Designing a minibinder against the fimbrial chaperone StdC

The target is StdC, a fimbrial chaperone from Enterobacteriaceae, and the sequence used here may be just one domain of it. The site is a patch of strands and loops that combines exposed aromatic and hydrophobic side chains with charged ones. The binder is a helical protein of 87 residues.

Target sequence: MTSRKRKLTAERNAGHLTLRNPTPYYITVAWLGADRSHRLSGFREGVMVPPLGNLPLKAVLPAETRTLWVGYIDDYGGLQMNRYTCDALNCAFKDAGATS

Starting binder: GELPKEIGGIKISEDIYKQLNGKKARKAYNAFYEIYLNSSEEELKEYAKEYLEEWGPVDYSKFSKEQQVIIKLNRQFYEKLAEKLLN

Modelled complex:
């Protein structure tokens, strides 16, 4: 379950992403991509981001990319695709995509 | 080593506790222990209140066995925290 009030954020360092979870709950992420069709290089399986913590990943977001799609798993096991906007260092939630 | 039996007086049910064998599940238990230790009572009340407002039924068939244990632990911790602090 993802809290509707607070969203994950992502930082990139030399292209490698670190997810930060500002909620006190585990959040499951099943998708990371620069678009809705292709997963990022280095992201092969879903991950659980610890509450109030961060999770460094091998996943790489190319330096020129300004959009990140983050797929959350909801309570029913469905994938909720959220769009993020990125600058050189950070990606932050922009809007919710279609729910499944 | 053996995980602490309680988190701030919150005792996780034996069926879940016995399943805390994998690295990720044990890390999850310790994460809730740290939340309890590092949060104010007012923060803990807010976390428990948010849990009651936002969490619903779970289709566990979508998750691996270890993920299911972590989800169950997460839910039971906040259910019991709510019982302790919001009543």
């Amino acid at each position: 379950m993802t809290s509707r009030k607070r969203k994950l954020t992502a930082e990139r360092n030399a292209g490698h992403l670190t997810l930060r979870n500002p909620t006190p709950y585990y959040i499951t992420v099943a998708w990371l991509g620069a678009d809705r069709s292709h997963r990022l290089s280095g992201f092969r399986e879903g991950v659980m981001v610890p509450p109030l913590g961060n999770l460094p990943l091998k996943a790489v977001l190319p330096a020129e990319t300004r959009t990140l799609w983050v797929g959350y798993i909801d309570d029913y096991g469905g994938l909720q695709m959220n769009r993020y906007t990125c600058d050189a260092l950070n990606c932050a939630f922009k809007d919710a995509g279609a729910t499944s | 080593g053996e995980l602490p039996k309680e988190i701030g007086g919150i005792k996780i049910s034996e069926d879940i506790y016995k399943q805390l064998n994998g690295k990720k599940a044990r890390k999850a238990y310790n994460a809730f222990y740290e939340i309890y230790l590092n949060s104010s009572e007012e923060e803990l009340k807010e976390y428990a209140k948010e849990y009651l407002e936002e969490w619903g039924p779970v289709d566990y068939s979508k998750f691996s066995k270890e993920q299911q244990v972590i989800i169950k632990l997460n839910r039971q911790f906040y259910e019991k925290l709510a019982e302790k602090l919001l009543n």

The site takes in target P24, Y25 and Y26, the nearby M48 and P51, the stretch from I73 to G77, and the basic N-terminus. All structures and binding outcomes here are computed, and none has been checked by experiment. Mutations are always in the binder, and each design is made from and compared with the current lead, the best design so far.

The first design, A31->V with Y47->W, is predicted to enhance affinity over the starting binder. V31 in helix 2 rests on target P51, as the alanine did. W47 in helix 3 keeps the tyrosine's packing on target P24 and its backbone hydrogen bond to target Y25, and also reaches target L52. Both side chains are larger and may cover this hydrophobic surface more fully. The design becomes the current lead.

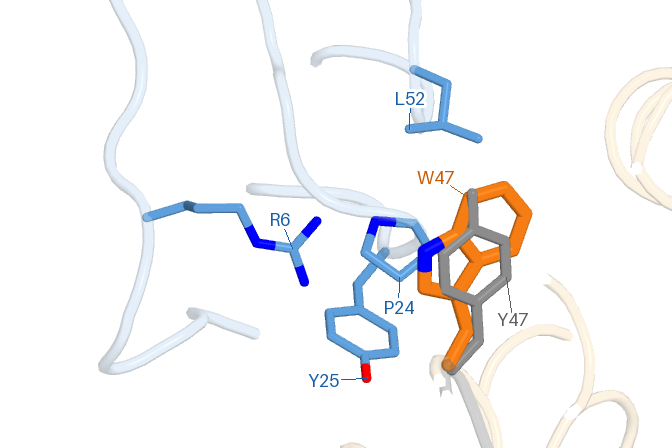
Y47->W beside target R6, P24, Y25 and L52, with the old side chain in gray, the new one in orange and the target's residues in blue. Throughout, dashed lines are the polar contacts of just the one model drawn; the text goes by what most predictions agree on, which may be fewer bonds.

The predicted binding outcome for Y51->M with I70->E is a large loss. In the lead, Y51 of helix 3 packs against target Y25, and I70 of helix 4 lies on target Y26 and M48. The variant cannot be placed reliably on the target. Removing a ring and putting a charge on a hydrophobic patch are both plausible causes.

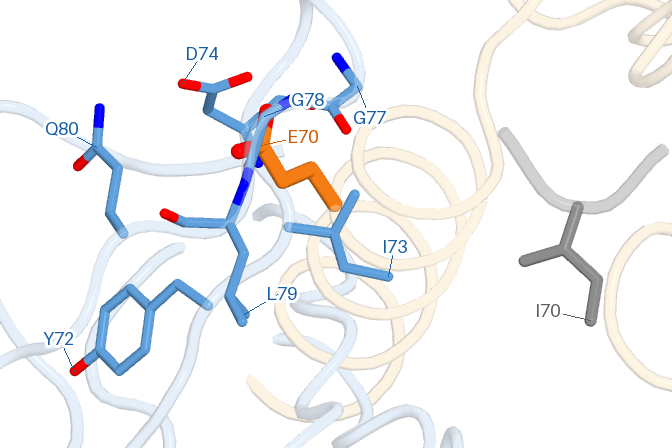
I70->E, overlaid on the lead's pose, near target Y72 through Q80.

Per the model, P57->A with F63->L probably lowers affinity sharply. Both sit in the loop between helices 3 and 4, where P57 touches target Y76 and F63 covers target T28 and I73. The binding mode becomes uncertain, perhaps because alanine loosens the loop or leucine covers less than the ring does.

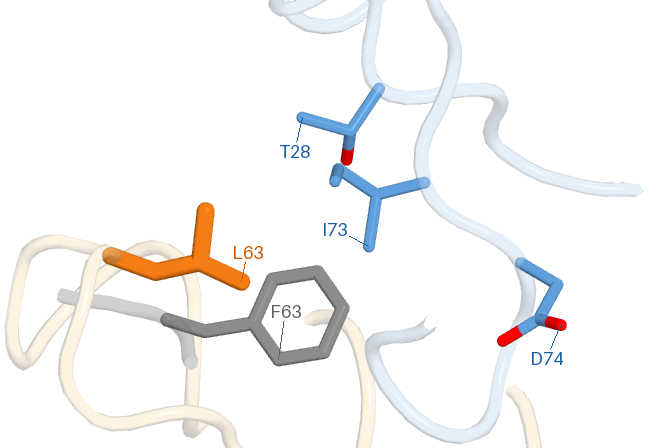
F63->L with target T28, I73 and D74.

For the E54->P and F63->P variant, the predicted strength of binding shrinks greatly, and no dependable complex emerges. E54 only grazes target R4 and K5, so it has little contact to lose, but proline could distort the end of helix 3. P63 also takes away the ring that lay on target T28 and I73.

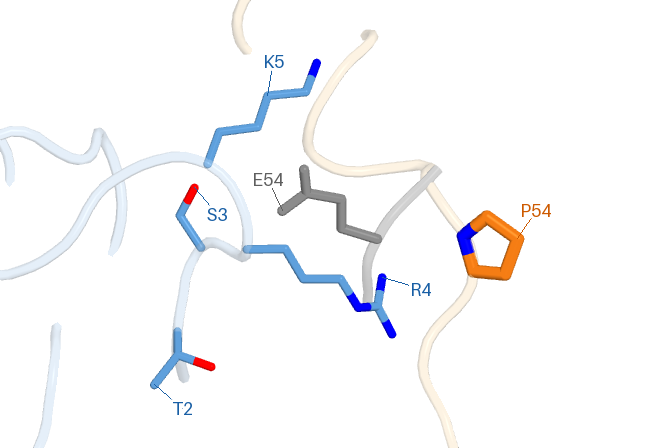
E54->P, overlaid on the lead's pose, near target T2, S3, R4 and K5.

E54->T with Q67->I is predicted to be unfavorable for binding. T54 makes no lasting contact. I67 in helix 4 still packs on target M48, but cannot make the glutamine's hydrogen bond to the backbone of target G46. The binder shifts, and among other changes its W47 leaves target L52 and its K62 leaves target G77.

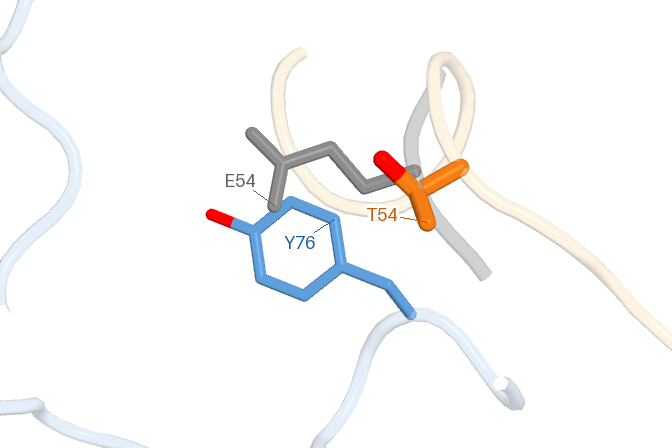
E54->T near target Y76, with the earlier binder overlaid on the new pose.

Putting E50->A and Y51->R into the binder greatly weakens modelled binding, leaving its position on the target unresolved. Alanine cannot make the salt bridge from E50 to target R6. Arginine replaces the ring on target Y25 and brings positive charge toward the target's basic N-terminus, which could be repulsive.

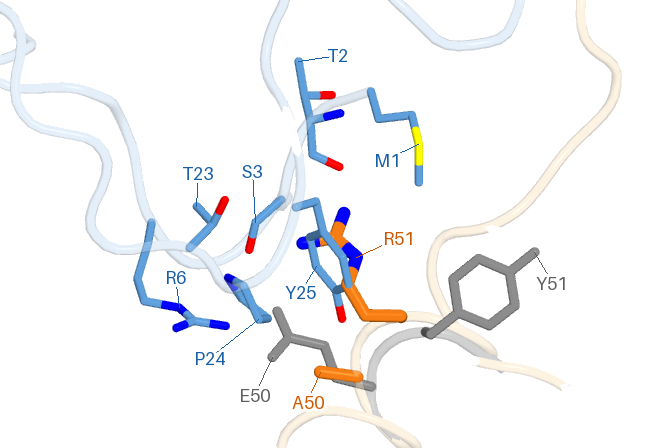
Y51->R and E50->A, overlaid on the lead's pose, near target R6, T23, P24, Y25 and the N-terminal residues.

P57->L with I71->M, compared with the current lead, is predicted to reduce affinity severely. P57 lay against target Y76, while I71 in helix 4 only brushed target M48. The model finds no convincing placement. These modest contacts do little to explain so large a loss, and the two residues may instead help hold the binder's shape.

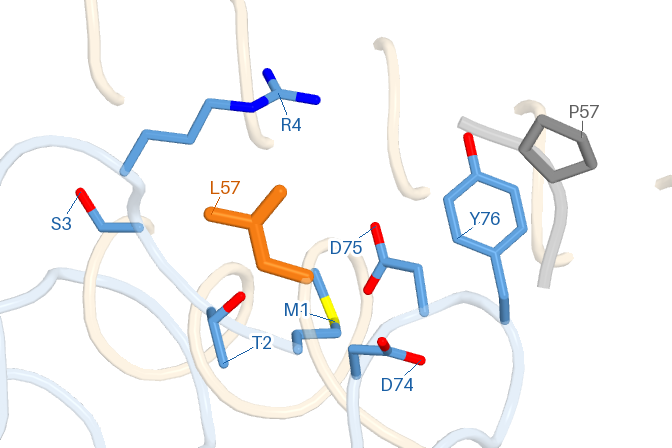
P57->L, overlaid on the lead's pose, near target D74, D75, Y76 and the N-terminal residues.

The computed binding outcome for Q67->M with I70->V is a loss. M67 stays on target M48 but lacks the hydrogen bond to target G46, and the smaller V70 still meets target Y26 and M48. Binder W47 and K62 again lose touch with target L52 and G77. Keeping these helix 4 positions hydrophobic appears not to be enough.

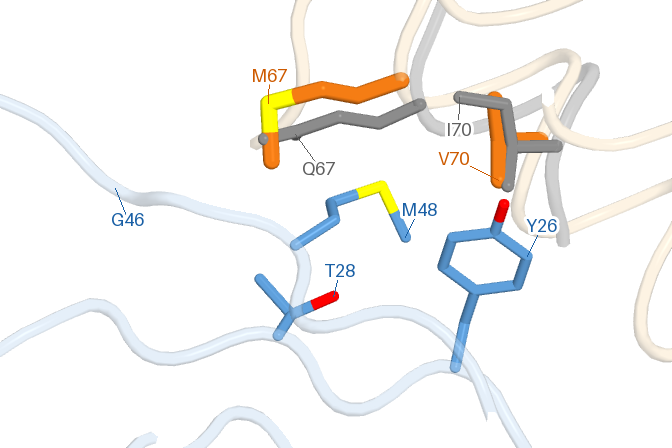
Q67->M and I70->V with target Y26, T28, G46 and M48.

According to the model, W55->L with Y78->I probably lowers affinity a great deal, and the complex is no longer well defined. W55 in the loop packed on target D75. Y78 in helix 4 packed on target P24 and Y25 and hydrogen-bonded to the P24 backbone. Isoleucine has neither the tyrosine's reach nor its hydroxyl, which may account for part of the loss.

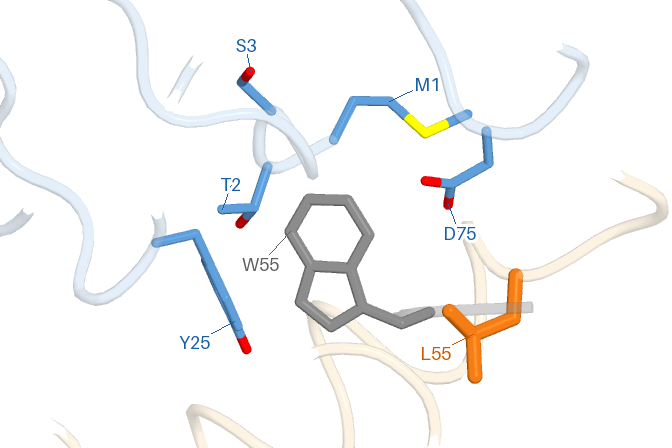
W55->L with target Y25, D75, M1, T2 and S3.

For the K27->M and K62->E variant, predicted binding falls steeply, with no trustworthy pose. K27 in helix 2 only skims target Y26, and K62 in the loop rests on target G77. Such light contacts leave the result largely unexplained, although the new negative charge may be unwelcome near target D74 and D75.

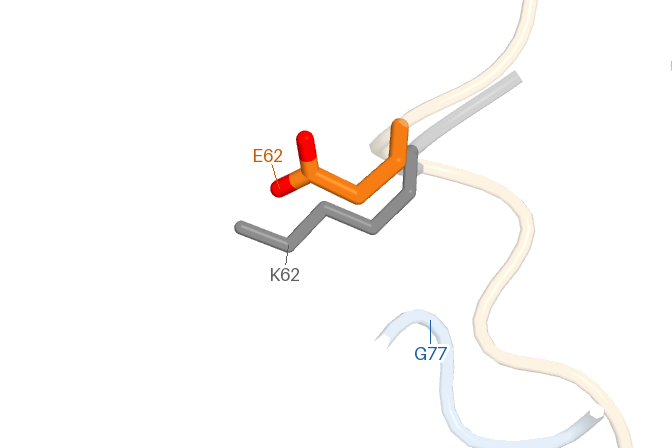
K62->E, overlaid on the lead's pose, beside target G77.

E50->R with N74->Q is predicted to be strongly favorable for binding. R50 gives up the salt bridge to target R6 and only brushes target Y25. Q74 in helix 4, like the asparagine, packs on target Y25 and hydrogen-bonds to the backbone of target Y26, and its extra length may make that fit easier. Binder G56 gains a backbone hydrogen bond to target D75, while binder P57 and Y78 lose packing on target Y76 and P24, respectively. The contacts alone do not explain the size of the gain. This design becomes the current lead.

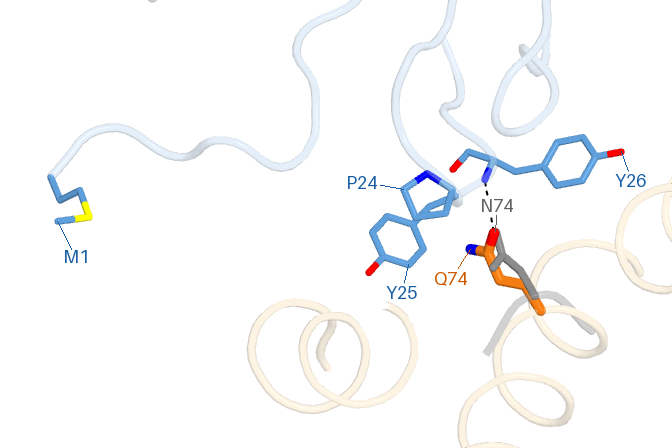
N74->Q with target M1, P24, Y25 and Y26.

Introducing D59->N and Q74->E leaves modelled binding essentially as is. N59 in the loop keeps the backbone pairing with target D75 and the packing on target Y76, and adds a hydrogen bond to the Y76 backbone. E74 contacts the same residues as the glutamine, and binder E54 gains a salt bridge to target R4. The extra polar contacts bring no net benefit, so the lead stays.

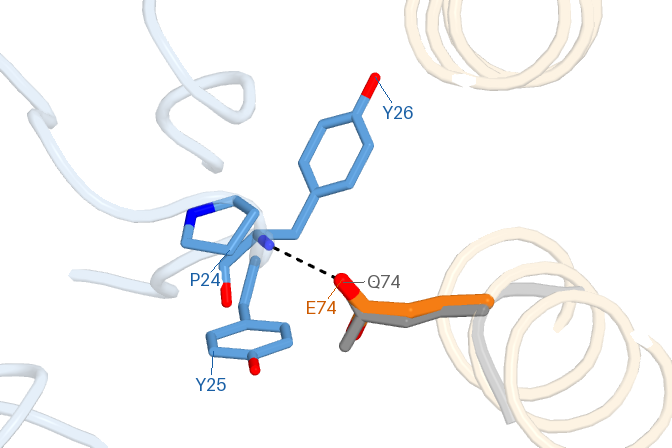
Q74->E with target P24, Y25 and Y26.

K23->E with R50->E, compared with the current lead, is predicted to preserve affinity. Position 23 in helix 2 stays clear of the target. The restored E50 forms a salt bridge with target R4 and a hydrogen bond to target Y25. Since either charge seems acceptable at 50, the earlier gain may owe more to Q74, though K23->E clouds the comparison. Neither mutation is kept.

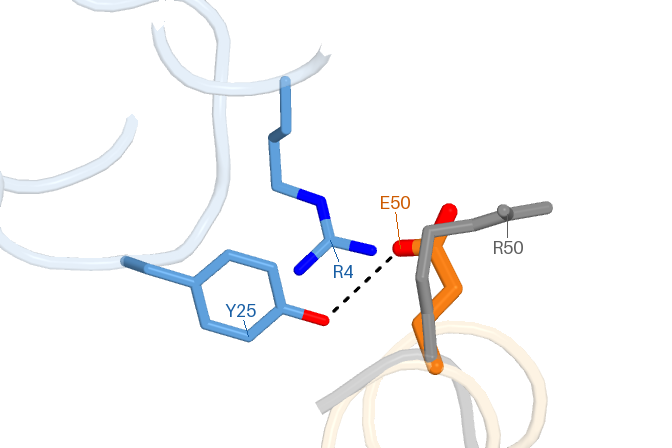
R50->E with target R4 and Y25.

The expected binding outcome for W47->Y with W55->P is a wash. Y47 holds on to target P24 and Y25 but not L52. In this lead W55 packs on target K5, R6 and Y25, whereas proline only grazes target D75. Binder V58 gains backbone pairing with target D75 and packing on Y76, which may compensate. Neither tryptophan appears indispensable, but the lead is unchanged.

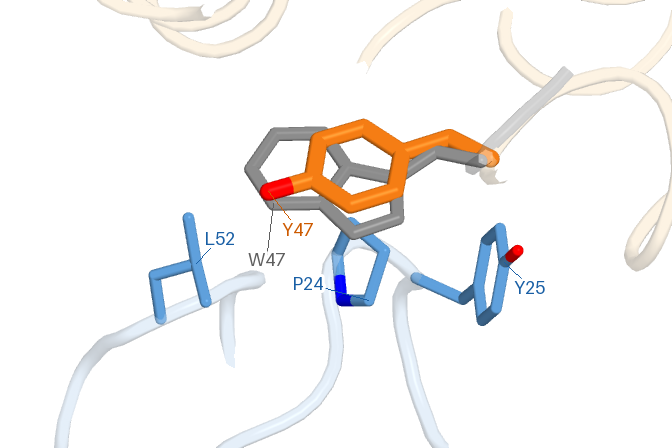
W47->Y with target P24, Y25 and L52.

Per the model, Y51->I with I70->L probably lowers affinity steeply. L70 keeps the contacts with target Y26 and M48. I51 still touches target Y25, but its backbone no longer hydrogen-bonds to it. Binder G56 and D59 also lose their hydrogen bonds to target D75, and D59 leaves target Y76. Helix 3 may therefore help position the loop that follows it.

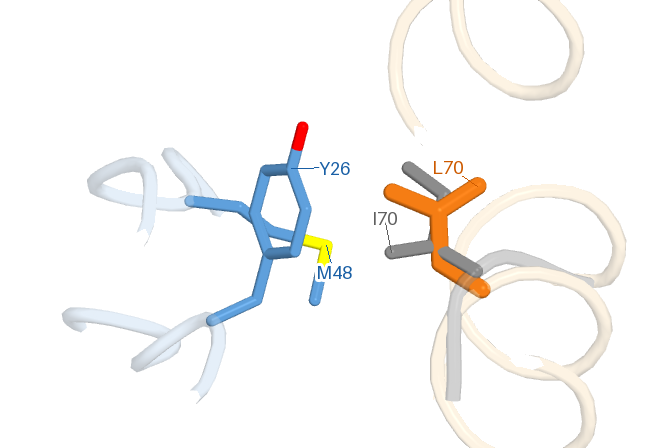
I70->L with target Y26 and M48.

For the Y51->T and P57->M variant, the computed strength of binding shrinks drastically. The small T51 hardly reaches target Y25 and loses the backbone hydrogen bond. M57 only grazes target Y76, much as the proline did. The binder shifts, and its G56 and D59 again come away from target D75, suggesting that this attachment matters.

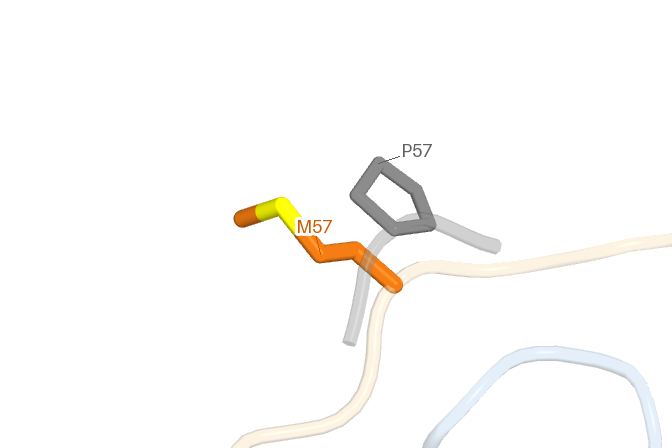
P57->M, with the earlier binder overlaid on the new pose and no target residue near enough to draw.

Y51->W with D59->W is predicted to be unfavorable for binding. W59 keeps the backbone pairing with target D75 and the packing on Y76. W51 packs on target Y25 but loses the backbone hydrogen bond. The loss is smaller than in the other designs that replace Y51, perhaps because a ring remains and the loop stays attached.

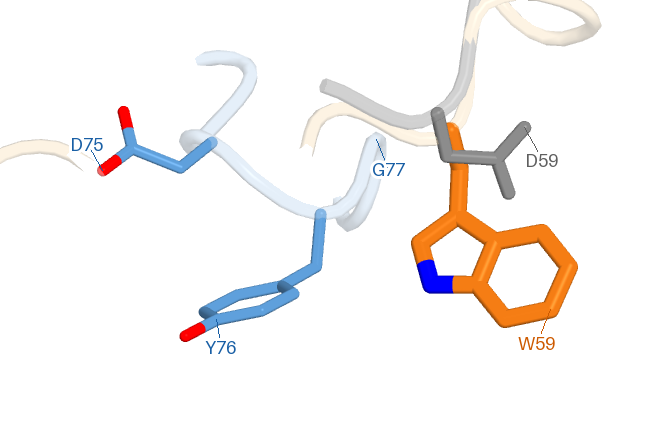
D59->W with target D75, Y76 and G77.

The best design overall carries A31->V, Y47->W, E50->R and N74->Q. It has a confidently modelled interface and is predicted to bind far better than the starting binder.

Final binder: GELPKEIGGIKISEDIYKQLNGKKARKAYNVFYEIYLNSSEEELKEWAKRYLEEWGPVDYSKFSKEQQVIIKLQRQFYEKLAEKLLN

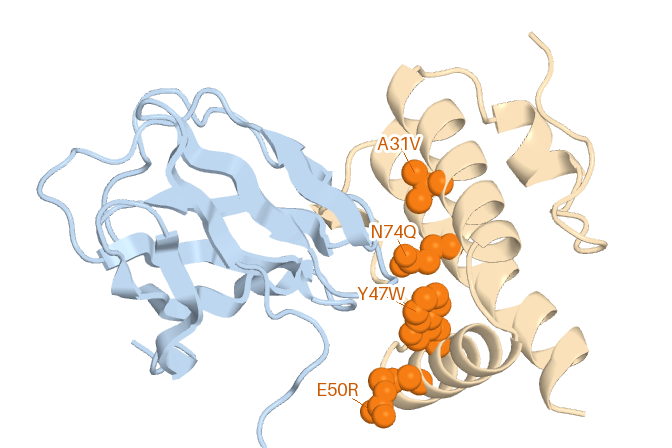
The whole final complex, with the target in pale blue, the binder in pale orange and the side chains that differ from the start as orange spheres.

The predictions favor a binder that surrounds target P24, Y25 and Y26 with rings and hydrogen bonds. That means an aromatic residue at binder position 47, tyrosine at 51 and 78, and glutamine or glutamate at 74 to reach the target backbone. Around this center, they favor hydrophobic V31, F32 and I35 on target P51, I70 with Q67 on target M48, and F63 on target T28 and I73. The binder's loop should hold target D75 through the backbone of G56 and D59. Positions 50 and 55 look more forgiving, and extra salt bridges to the target's N-terminus show no clear benefit.

The predictions argue against replacing Y51, P57, F63, Q67 or I70, since every design that does so fares worse. They also disfavor the designs with glutamate at 62, proline at 54 or isoleucine at 78. All mutations were made in pairs, so these preferences for individual positions remain inferences.